# Fitting a minibinder to peptide O-xylosyltransferase

The target is peptide O-xylosyltransferase, possibly a single domain of it: MKKHAYLIIAHNNFYILERLLKLIDDDRNDIYIHIDKKVKNFDFNYFNNICRKSTVKFIKRIKVYWGGYSQVQCELNLLKAAIKNNYEYYHLLSGVDLPIKNQDYIHKFFDKNRGKEFIRFMKSGWDYNRVSKIHLLNNYCKIKNKVKYYMYIIVNKLIFKVINKGEYDHTKKFKKYKFMKGDNWFSITNDCAKFICENENNIKDMFKYAVCPDEHFMHTILYNSRFKEKLSYDTCLREIDWNRGKPYVYRIKDYELLQNSTNLFARKFDNTVDKEIIDKIYLEI

The starting binder is a 90-residue helical protein: MSEREKIIRELVKALKKFLKDFDKEIKKIRKEDPDLTEDDLKQIEAFFFALKAALEGEIGGDYEQYEKYMKELNDDTREFMEDFVEQLLN

A model of the two together, with the target as the first chain:
Amino acid sequence: MKKHAYLIIAHNNFYILERLLKLIDDDRNDIYIHIDKKVKNFDFNYFNNICRKSTVKFIKRIKVYWGGYSQVQCELNLLKAAIKNNYEYYHLLSGVDLPIKNQDYIHKFFDKNRGKEFIRFMKSGWDYNRVSKIHLLNNYCKIKNKVKYYMYIIVNKLIFKVINKGEYDHTKKFKKYKFMKGDNWFSITNDCAKFICENENNIKDMFKYAVCPDEHFMHTILYNSRFKEKLSYDTCLREIDWNRGKPYVYRIKDYELLQNSTNLFARKFDNTVDKEIIDKIYLEI
Amino acid sequence: MSEREKIIRELVKALKKFLKDFDKEIKKIRKEDPDLTEDDLKQIEAFFFALKAALEGEIGGDYEQYEKYMKELNDDTREFMEDFVEQLLN
């Protein structure tokens, strides 16, 4: 029986995570979960036992910071844990994503599209300094506290001047690679997942000091590989609205839009913003 | 001298200049965020003295000055500094 792996990164909104797990609970799926090490009092016993058909595995926790390499490391750790079981497809989701199709539909989709790699690329217009310059403090990119922000931004400015003096370009060490950007989320084949894991050291060398490297590492590695012709480019199969937010958090008024979508998953949800859309999706799919 | 040590020495130089001109930098910060308190600004200054001492300790092996400045920080800033120094130096 050809199975799929769900790789889930979660740090909050466990009301949503519960419903996500119940919706993907299927004997054709195994589930690998990373709970951010910064989360306290997560109920592992409850979440380990809520799936009736799927095997659920929690991997070793690390602290994950927005915009830093820790997110890439988290994704690689999930992939490494899962590739041991040779799944047909590997789906990266967050704890605030939901499927918008049932599992029969999703499995039929991938059976029809076998061998394709679903990852979305941005065509142009991204800041090359993200990857060309060294950013030592990238774990602190999104500080909300104003006092800490000034401590960070001033040190970051000083470090940037010292390390990147002149026309330093980190990407010149990797001249066979065209550096690319796109969405973090993906659905990829076994061969692709193993290829990414084989490149773990190369990815670290390229992206350890990049800004938001989660938006670059898959795209860069795969575009410059035998998988180039198997990439989707235009879709990662997630319904994400960058026009109404960063990204927009879905509400009950959006249900018909999600129901009519050709995508398989949607993000972003937040039960403190709109619980009704989450409950409706859970009841209807 | 290692490249790491060269970078740390350059950072110490940059911090010395920043701290020498701190009154000018504080005026810029106040203009951008007038809601910051005098205690907030004092914590920012103390943070940078502690950071400079941490870098100087890395070069010279003497962390006595770093420990002294760390005692002057409030609990929230001290926790941030400890995490920050670990991320920067390790």
């Amino acid at each position: 029986m050809k199975k799929h792996a769900y790789l889930i990164i979660a740090h909050n909104n466990f009301y949503i995570l519960e419903r996500l797990l119940k919706l993907i609970d299927d004997d054709r799926n195994d589930i690998y979960i990373h709970i951010d090490k910064k989360v306290k009092n997560f109920d592992f016993n409850y979440f380990n036992n809520i799936c009736r058909k799927s095997t659920v595995k929690f991997i070793k926790r690390i602290k994950v910071y927005w915009g830093g390499y820790s997110q890439v490391q988290c994704e690689l750790n999930l992939l490494k844990a899962a590739i041991k079981n040779n799944y047909e497809y590997y789906h990266l989701l967050s704890g605030v994503d939901l499927p918008i199709k049932n599992q029969d539909y999703i499995h039929k989709f991938f059976d029809k599209n076998r061998g394709k790699e679903f990852i979305r690329f941005m065509k142009s217009g991204w800041d090359y300094n993200r990857v060309s310059k060294i950013h030592l403090l990238n774990n602190y990119c999104k500080i909300k506290n104003k006092v800490k922000y000034y401590m960070y931004i001033i040190v970051n400015k000083l470090i940037f001047k010292v390390i990147n003096k002149g026309e330093y370009d980190h990407t010149k060490k990797f001249k066979k690679y065209k550096f690319m950007k796109g969405d973090n989320w993906f659905s990829i084949t076994n061969d692709c997942a193993k290829f990414i894991c084989e490149n773990e050291n190369n990815i670290k060398d390229m992206f350890k000091y990049a800004v938001c490297p989660d938006e670059h590492f898959m795209h860069t590695i795969l575009y410059n590989s035998r998988f180039k012709e198997k990439l989707s480019y235009d879709t990662c199969l997630r319904e994400i609205d960058w026009n109404r937010g960063k990204p927009y958090v879905y509400r009950i008024k959006d249900y018909e839009l999600l129901q009519n979508s050709t995508n398989l998953f949607a993000r972003k949800f937040d039960n403190t913003v709109d619980k009704e859309i989450i409950d409706k999706i859970y009841l209807e799919i | 001298m290692s490249e790491r040590e060269k970078i740390i020495r350059e950072l110490v130089k940059a911090l010395k200049k920043f701290l020498k001109d701190f009154d000018k930098e504080i005026k810029k910060i106040r203009k951008e965020d007038p809601d910051l308190t005098e205690d907030d600004l004092k914590q920012i200054e103390a943070f940078f003295f502690a950071l400079k001492a941490a870098l100087e300790g890395e070069i010279g092996g003497d962390y006595e000055q770093y420990e002294k400045y760390m005692k002057e920080l409030n609990d929230d800033t001290r926790e941030f500094m400890e995490d920050f120094v670990e991320q920067l130096l390790n």

The site centers on a helical stretch of the target, where Val147, Tyr150, Met151, Ile154, Val155, Leu158 and Ile159 form a largely hydrophobic surface, with Lys146 and Lys148 at one end. All structures here are computed models, and the binding outcomes are predictions drawn from them, not measurements.

Each mutant alters the binder and is compared with the working design, the best so far.

## 1. Glu3Leu, Phe47Met, Phe80His

Problem: What do Glu3Leu in helix 1, Phe47Met in helix 3 and Phe80His in helix 5 do to the starting design?

Solution: They are predicted to stabilize the complex, and this mutant becomes the working design. Glu3 has no steady partner, whereas leucine reaches target Tyr209, plausibly adding hydrophobic contact. Met47 keeps target Met151 and adds Val147. His80 stays against target Lys148 but trades Tyr140, Ile143 and Met151 for Tyr152. The binder also shifts, further blurring each mutation's share.

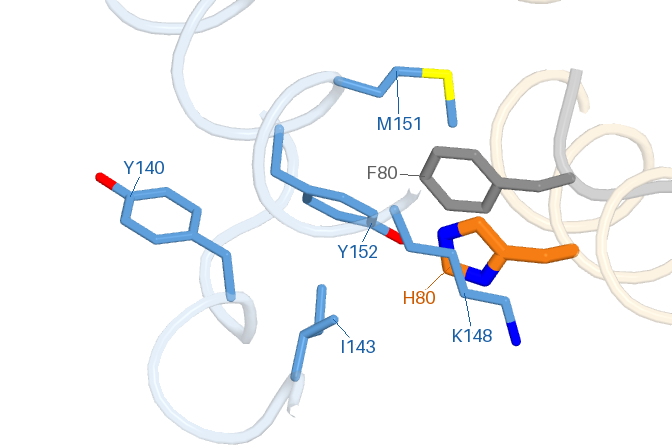
Phe80His near target Tyr140, Lys148 and Tyr152, with the old side chain gray, the new one orange and target residues blue. Throughout, dashed lines are the polar contacts of just the one model drawn; only those that persist from model to model count as bonds in the text.

## 2. Ile7Asn, Glu32Lys, Gln65Glu

Problem: How does the complex respond to Ile7Asn in helix 1, Glu32Lys in helix 2 and Gln65Glu in helix 4?

Solution: The prediction is destabilization, so the working design stays. Ile7 nestles among target Ile134, Ile163 and Tyr209, while asparagine meets only Val162 in a shifted pose. A polar amide probably suits that greasy patch poorly. Binder position 32 only grazes target Tyr150 either way, and position 65 has no lasting contact.

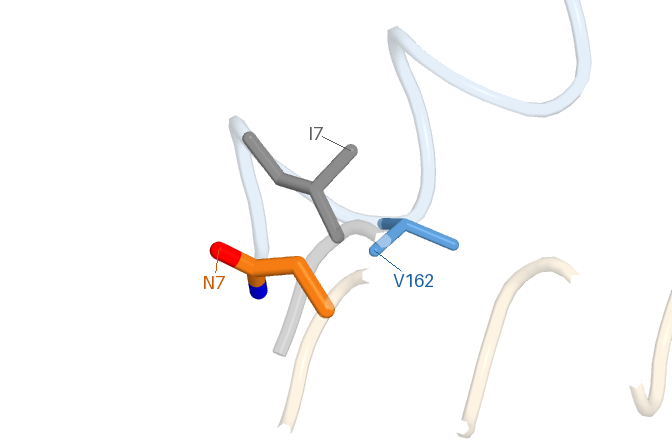
Ile7Asn near target Val162, with the old binder laid onto the new pose.

## 3. Phe18Leu, Leu88Ile

Problem: What follows from Phe18Leu in helix 1 and Leu88Ile in helix 5?

Solution: The pair is predicted to stabilize the complex and is carried forward. Phe18 rests against target Ile154, whereas leucine just brushes Ile154 and Leu158. Position 88 moves from target Leu136 to Leu137, and binder Asp83 gains a hydrogen bond to target Tyr65. These small exchanges do not clearly explain the gain.

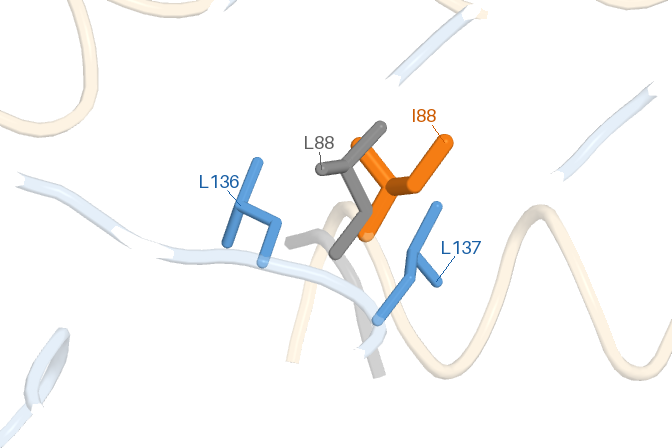
Leu88Ile beside target Leu136 and Leu137.

## 4. Asp33Asn, Phe48Leu, Glu86Lys

Problem: What happens with Asp33Asn in the loop after helix 2, Phe48Leu in helix 3 and Glu86Lys in helix 5?

Solution: This mutant is predicted to destabilize the complex strongly and is dropped. Asn33 loses aspartate's salt bridge to target Lys146 and hydrogen bond to Tyr150. Lys86 loses glutamate's salt bridge to target Lys63, which a positive charge may repel. Leu48 keeps target Met151 and Ile154, so the charge changes are the likelier cause.

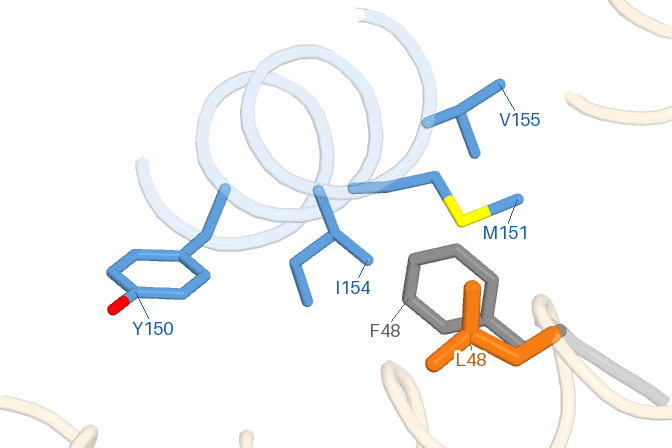
Phe48Leu beside target Met151 and Ile154.

## 5. Ile29Phe, Glu32Leu, Leu51Trp

Problem: How do Ile29Phe and Glu32Leu in helix 2 fare alongside Leu51Trp in helix 3?

Solution: Strong destabilization is predicted, and none is kept. Phe29 extends from target Tyr150 to Ile154, and Trp51 from target Met151 to Val155. Leu32 touches target Tyr150 but cannot replace glutamate's hydrogen bond. Binder Glu25 and Ile44 each lose a partner, suggesting that the larger rings displace their neighbors.

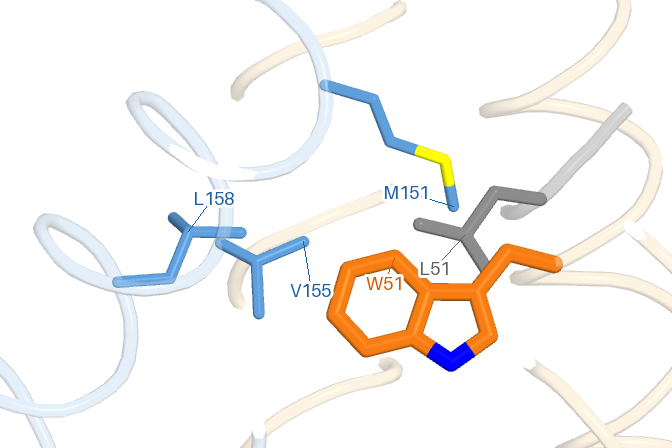
Leu51Trp near target Met151, Val155 and Leu158.

## 6. Ile44Arg, Leu51Ile, Asn90Gly

Problem: What is the effect of Ile44Arg and Leu51Ile in helix 3, plus Asn90Gly at the C-terminus?

Solution: They are predicted to destabilize the complex severely and are discarded. The mutant cannot be placed reliably, so only the old contacts offer clues. Ile44 lies against target Val147 and Tyr150, Leu51 meets Met151, and Asn90 makes a backbone hydrogen bond with target Lys208. Putting charged arginine into a hydrophobic contact is a plausible cause.

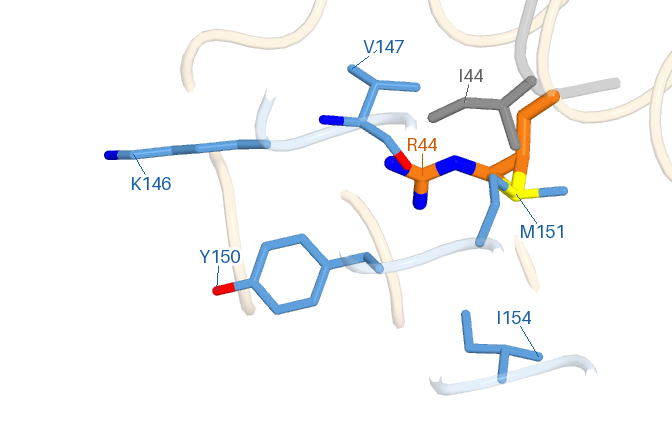
Ile44Arg with target Val147, Tyr150 and Met151.

## 7. Phe48Val, Leu51Met, His80Ser

Problem: Where do Phe48Val and Leu51Met in helix 3, with His80Ser in helix 5, take the design?

Solution: Predicted stabilization makes this the new working design. Val48 gives up target Met151 and only skims Ile154, while position 51 moves from target Met151 to Val155. Ser80 loses histidine's hydrogen bond to target Asn145 but stays beside Lys148. Helix 1 gains contacts with target Leu136, Val162 and Ile163, so less bulk may let the binder settle better.

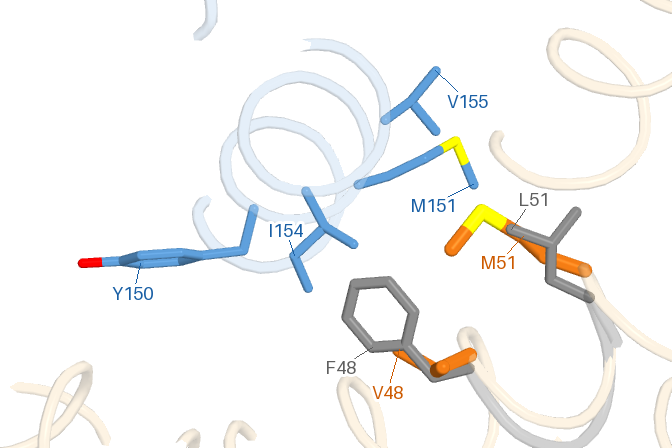
Leu51Met and Phe48Val near target Met151, Ile154 and Val155.

## 8. Phe84Ala, Glu86Asp

Problem: What comes of Phe84Ala and Glu86Asp, both in helix 5?

Solution: Together they are predicted to stabilize the complex, and both join the working design. Phe84 contacts target Met151 and Val155. Alanine keeps Met151, leaves Val155, and gains Leu137 and Tyr152, including a backbone hydrogen bond with the tyrosine. Removing the ring probably lets the helix approach more closely. Asp86 adds a hydrogen bond to target Tyr65, which glutamate only touches.

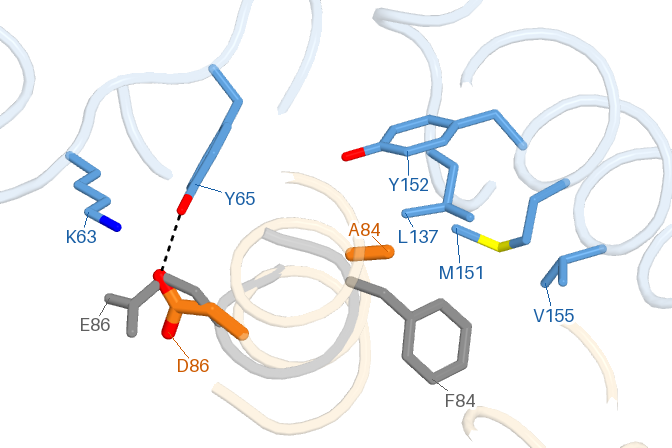
Phe84Ala and Glu86Asp with target Tyr65, Leu137, Met151 and Tyr152.

## 9. Ser80Asp, Asp83Glu, Gln87Glu

Problem: How does helix 5 take Ser80Asp, Asp83Glu and Gln87Glu?

Solution: The complex is predicted to be strongly destabilized, so the working design stands. Asp80 and Glu83 both form salt bridges with target Lys148. However, position 80 loses its backbone hydrogen bond with target Tyr152, and position 83 abandons Lys63 and Tyr65. Glu87 also leaves target Tyr65, though it hydrogen-bonds to Leu137's backbone. The new charge pairs apparently cannot repay those losses.

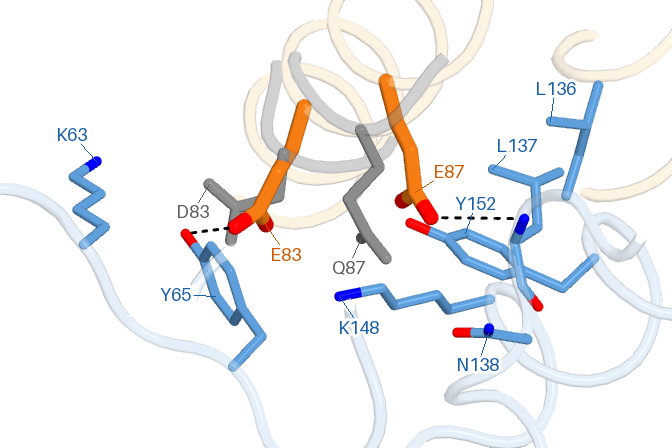
Gln87Glu and Asp83Glu near target Lys63, Tyr65, Leu137 and Lys148.

## 10. Ile29Val, Ala84Met, Gln87Glu

Problem: What if Ile29Val in helix 2 accompanies Ala84Met and Gln87Glu in helix 5?

Solution: A large destabilization is predicted, and the mutant is set aside. Val29 still touches target Tyr150. Met84 keeps alanine's neighbors but loses the backbone hydrogen bond with target Tyr152, which now bonds to binder Glu87. Helices 1 and 2 lose hydrophobic contacts, perhaps because methionine props the binder away.

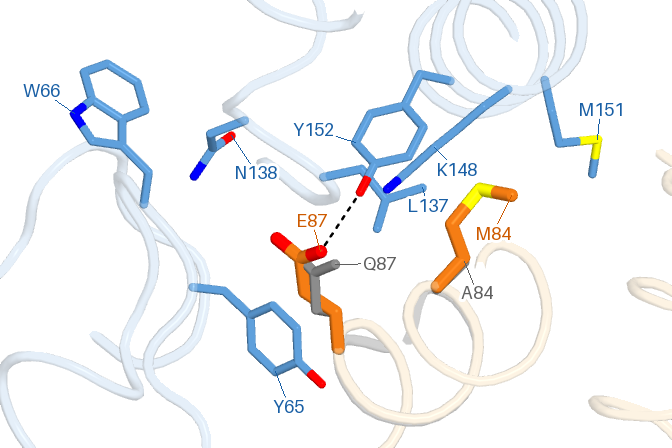
Gln87Glu and Ala84Met near target Tyr65, Leu137, Met151 and Tyr152.

## 11. Asp33Asn, Gln43Met

Problem: What does the loop mutation Asp33Asn do when paired with Gln43Met in helix 3?

Solution: Predicted stability is essentially unchanged, and the working design remains. Asn33 swaps the salt bridge to target Lys146 for a hydrogen bond and keeps its bond to Tyr150. Binder Asp35 picks up a salt bridge to that lysine, possibly compensating. Met43 sits more firmly against target Val147 than glutamine does. Asp33Asn is therefore tolerable here, and may not be the main problem in mutant 4.

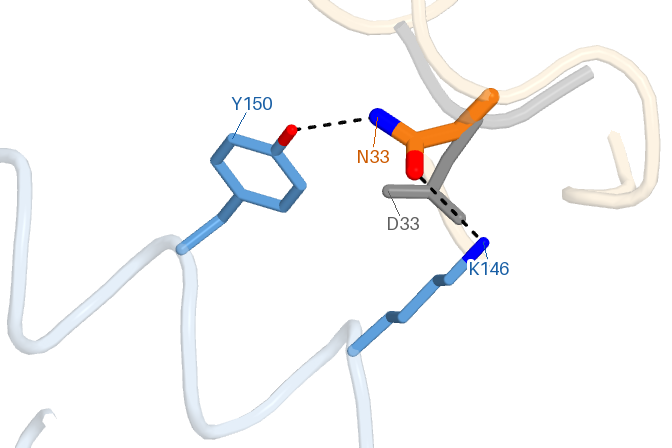
Asp33Asn beside target Lys146 and Tyr150.

## 12. Leu11Gln, Ala84Ile

Problem: How do Leu11Gln in helix 1 and Ala84Ile in helix 5 affect the complex?

Solution: They are predicted to destabilize it, and neither is adopted. Leu11 spans target Val155, Leu158 and Ile159, but polar glutamine retains only Ile159. Ile84, like methionine before it, keeps alanine's neighbors without the backbone hydrogen bond with target Tyr152. Either change could be responsible.

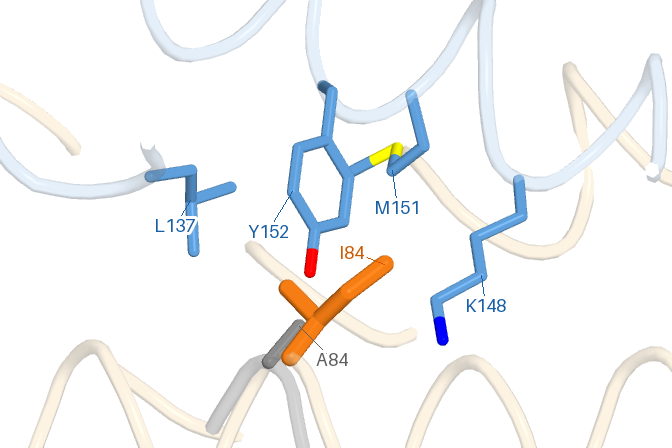
Ala84Ile among target Leu137, Met151 and Tyr152.

## 13. Glu10Val, Ile44Phe, Gln87Leu

Problem: What results from Glu10Val in helix 1, Ile44Phe in helix 3 and Gln87Leu in helix 5?

Solution: The trio is predicted to destabilize the complex sharply and is left behind. Position 10 moves from target Ile163 to Val162, and Leu87 keeps target Tyr65 and Leu137 while adding a backbone hydrogen bond with Lys208. Phe44 reaches beyond target Val147 and Tyr150 to Met151 and Ile154. It may act as a wedge, since binder Phe22 loses Ile154, and binder Leu11 and Leu15 lose target Leu158.

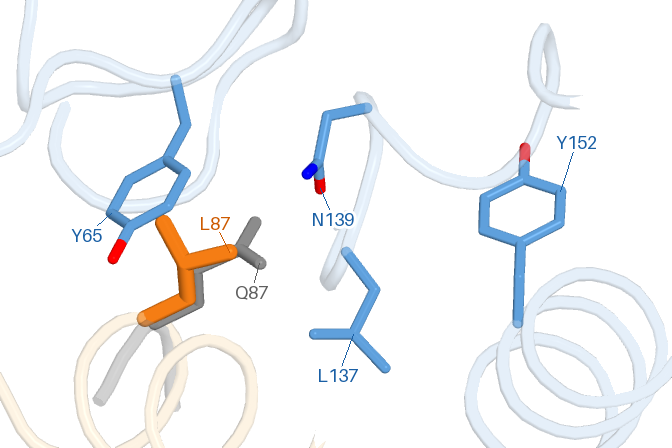
Gln87Leu near target Tyr65 and Leu137.

## 14. Met47Phe, Ser80Phe

Problem: What do Met47Phe in helix 3 and Ser80Phe in helix 5 bring?

Solution: The prediction is strong destabilization, leaving the working design in place. Phe47 adds target Val155 to its Met151 contact. Phe80 spreads over target Tyr140, Lys148, Met151 and Tyr152 but lacks serine's backbone hydrogen bond. The binder shifts, and its Leu3 and Ile7 lose partners, suggesting that these restored starting rings obstruct the fit.

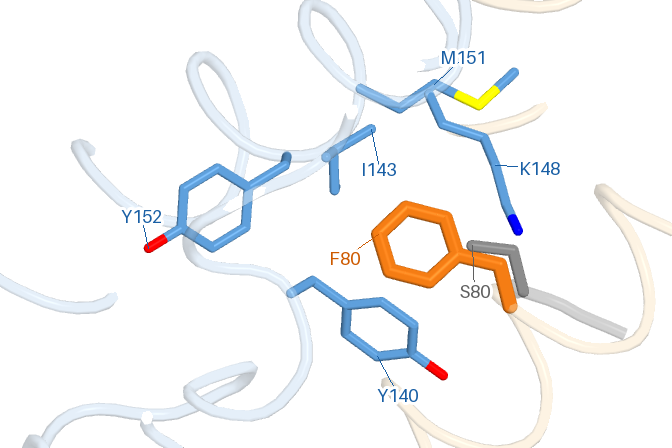
Ser80Phe near target Tyr140, Lys148, Met151 and Tyr152, with the old binder laid onto the new pose.

## 15. Glu25Ser, Gln87Asn

Problem: How do Glu25Ser in helix 2 and Gln87Asn in helix 5 play out?

Solution: Both are dropped, as the pair is predicted to destabilize the complex strongly. Ser25 loses glutamate's contact with target Ile154. Gln87 lies against target Tyr65 and Leu137, whereas asparagine only grazes Leu136, Leu137 and Tyr209. These shorter side chains probably lack the necessary reach.

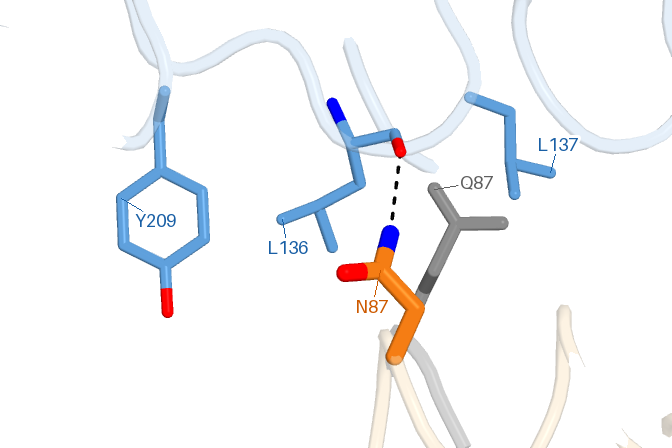
Gln87Asn near target Leu136, Leu137 and Tyr209, with the old binder laid onto the new pose.

## What this target wants

The best design is mutant 8, which builds on mutants 1, 3 and 7: MSLREKIIRELVKALKKLLKDFDKEIKKIRKEDPDLTEDDLKQIEAMVFAMKAALEGEIGGDYEQYEKYMKELNDDTRESMEDAVDQILN

Its interface is modeled with confidence, and the complex is predicted to be far more stable than the starting one.

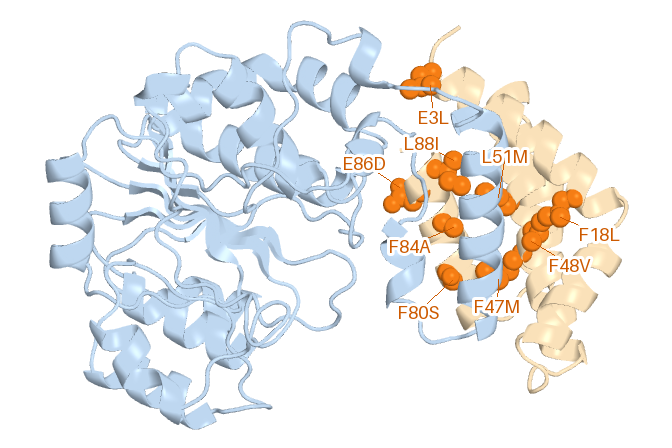
The final complex, with the target pale blue, the binder pale orange and side chains that differ from the start as orange spheres.

Because mutations always come in groups, individual preferences are inferences. The predictions favor aliphatic side chains at binder positions 3, 7 and 11, against the target surface running from Tyr209 and Ile134 to Val155 and Ile159. They also favor isoleucine at 29 and 44 beside target Tyr150, and modest, nonaromatic side chains at 47, 48 and 51.

On helix 5, they favor small residues at 80 and 84, close to target Tyr152. Asp83 and Asp86 suit target Tyr65, with Asp83 also pairing with Lys63, and every mutant replacing Gln87 fares much worse. Binder position 33 appears to accept either aspartate or asparagine beside target Lys146 and Tyr150.

The changes to avoid, by these predictions, are polar or charged residues at binder positions 7, 11 and 44, lysine at 86, and large rings facing the target's central helix. Extra contacts at one position often come with losses elsewhere.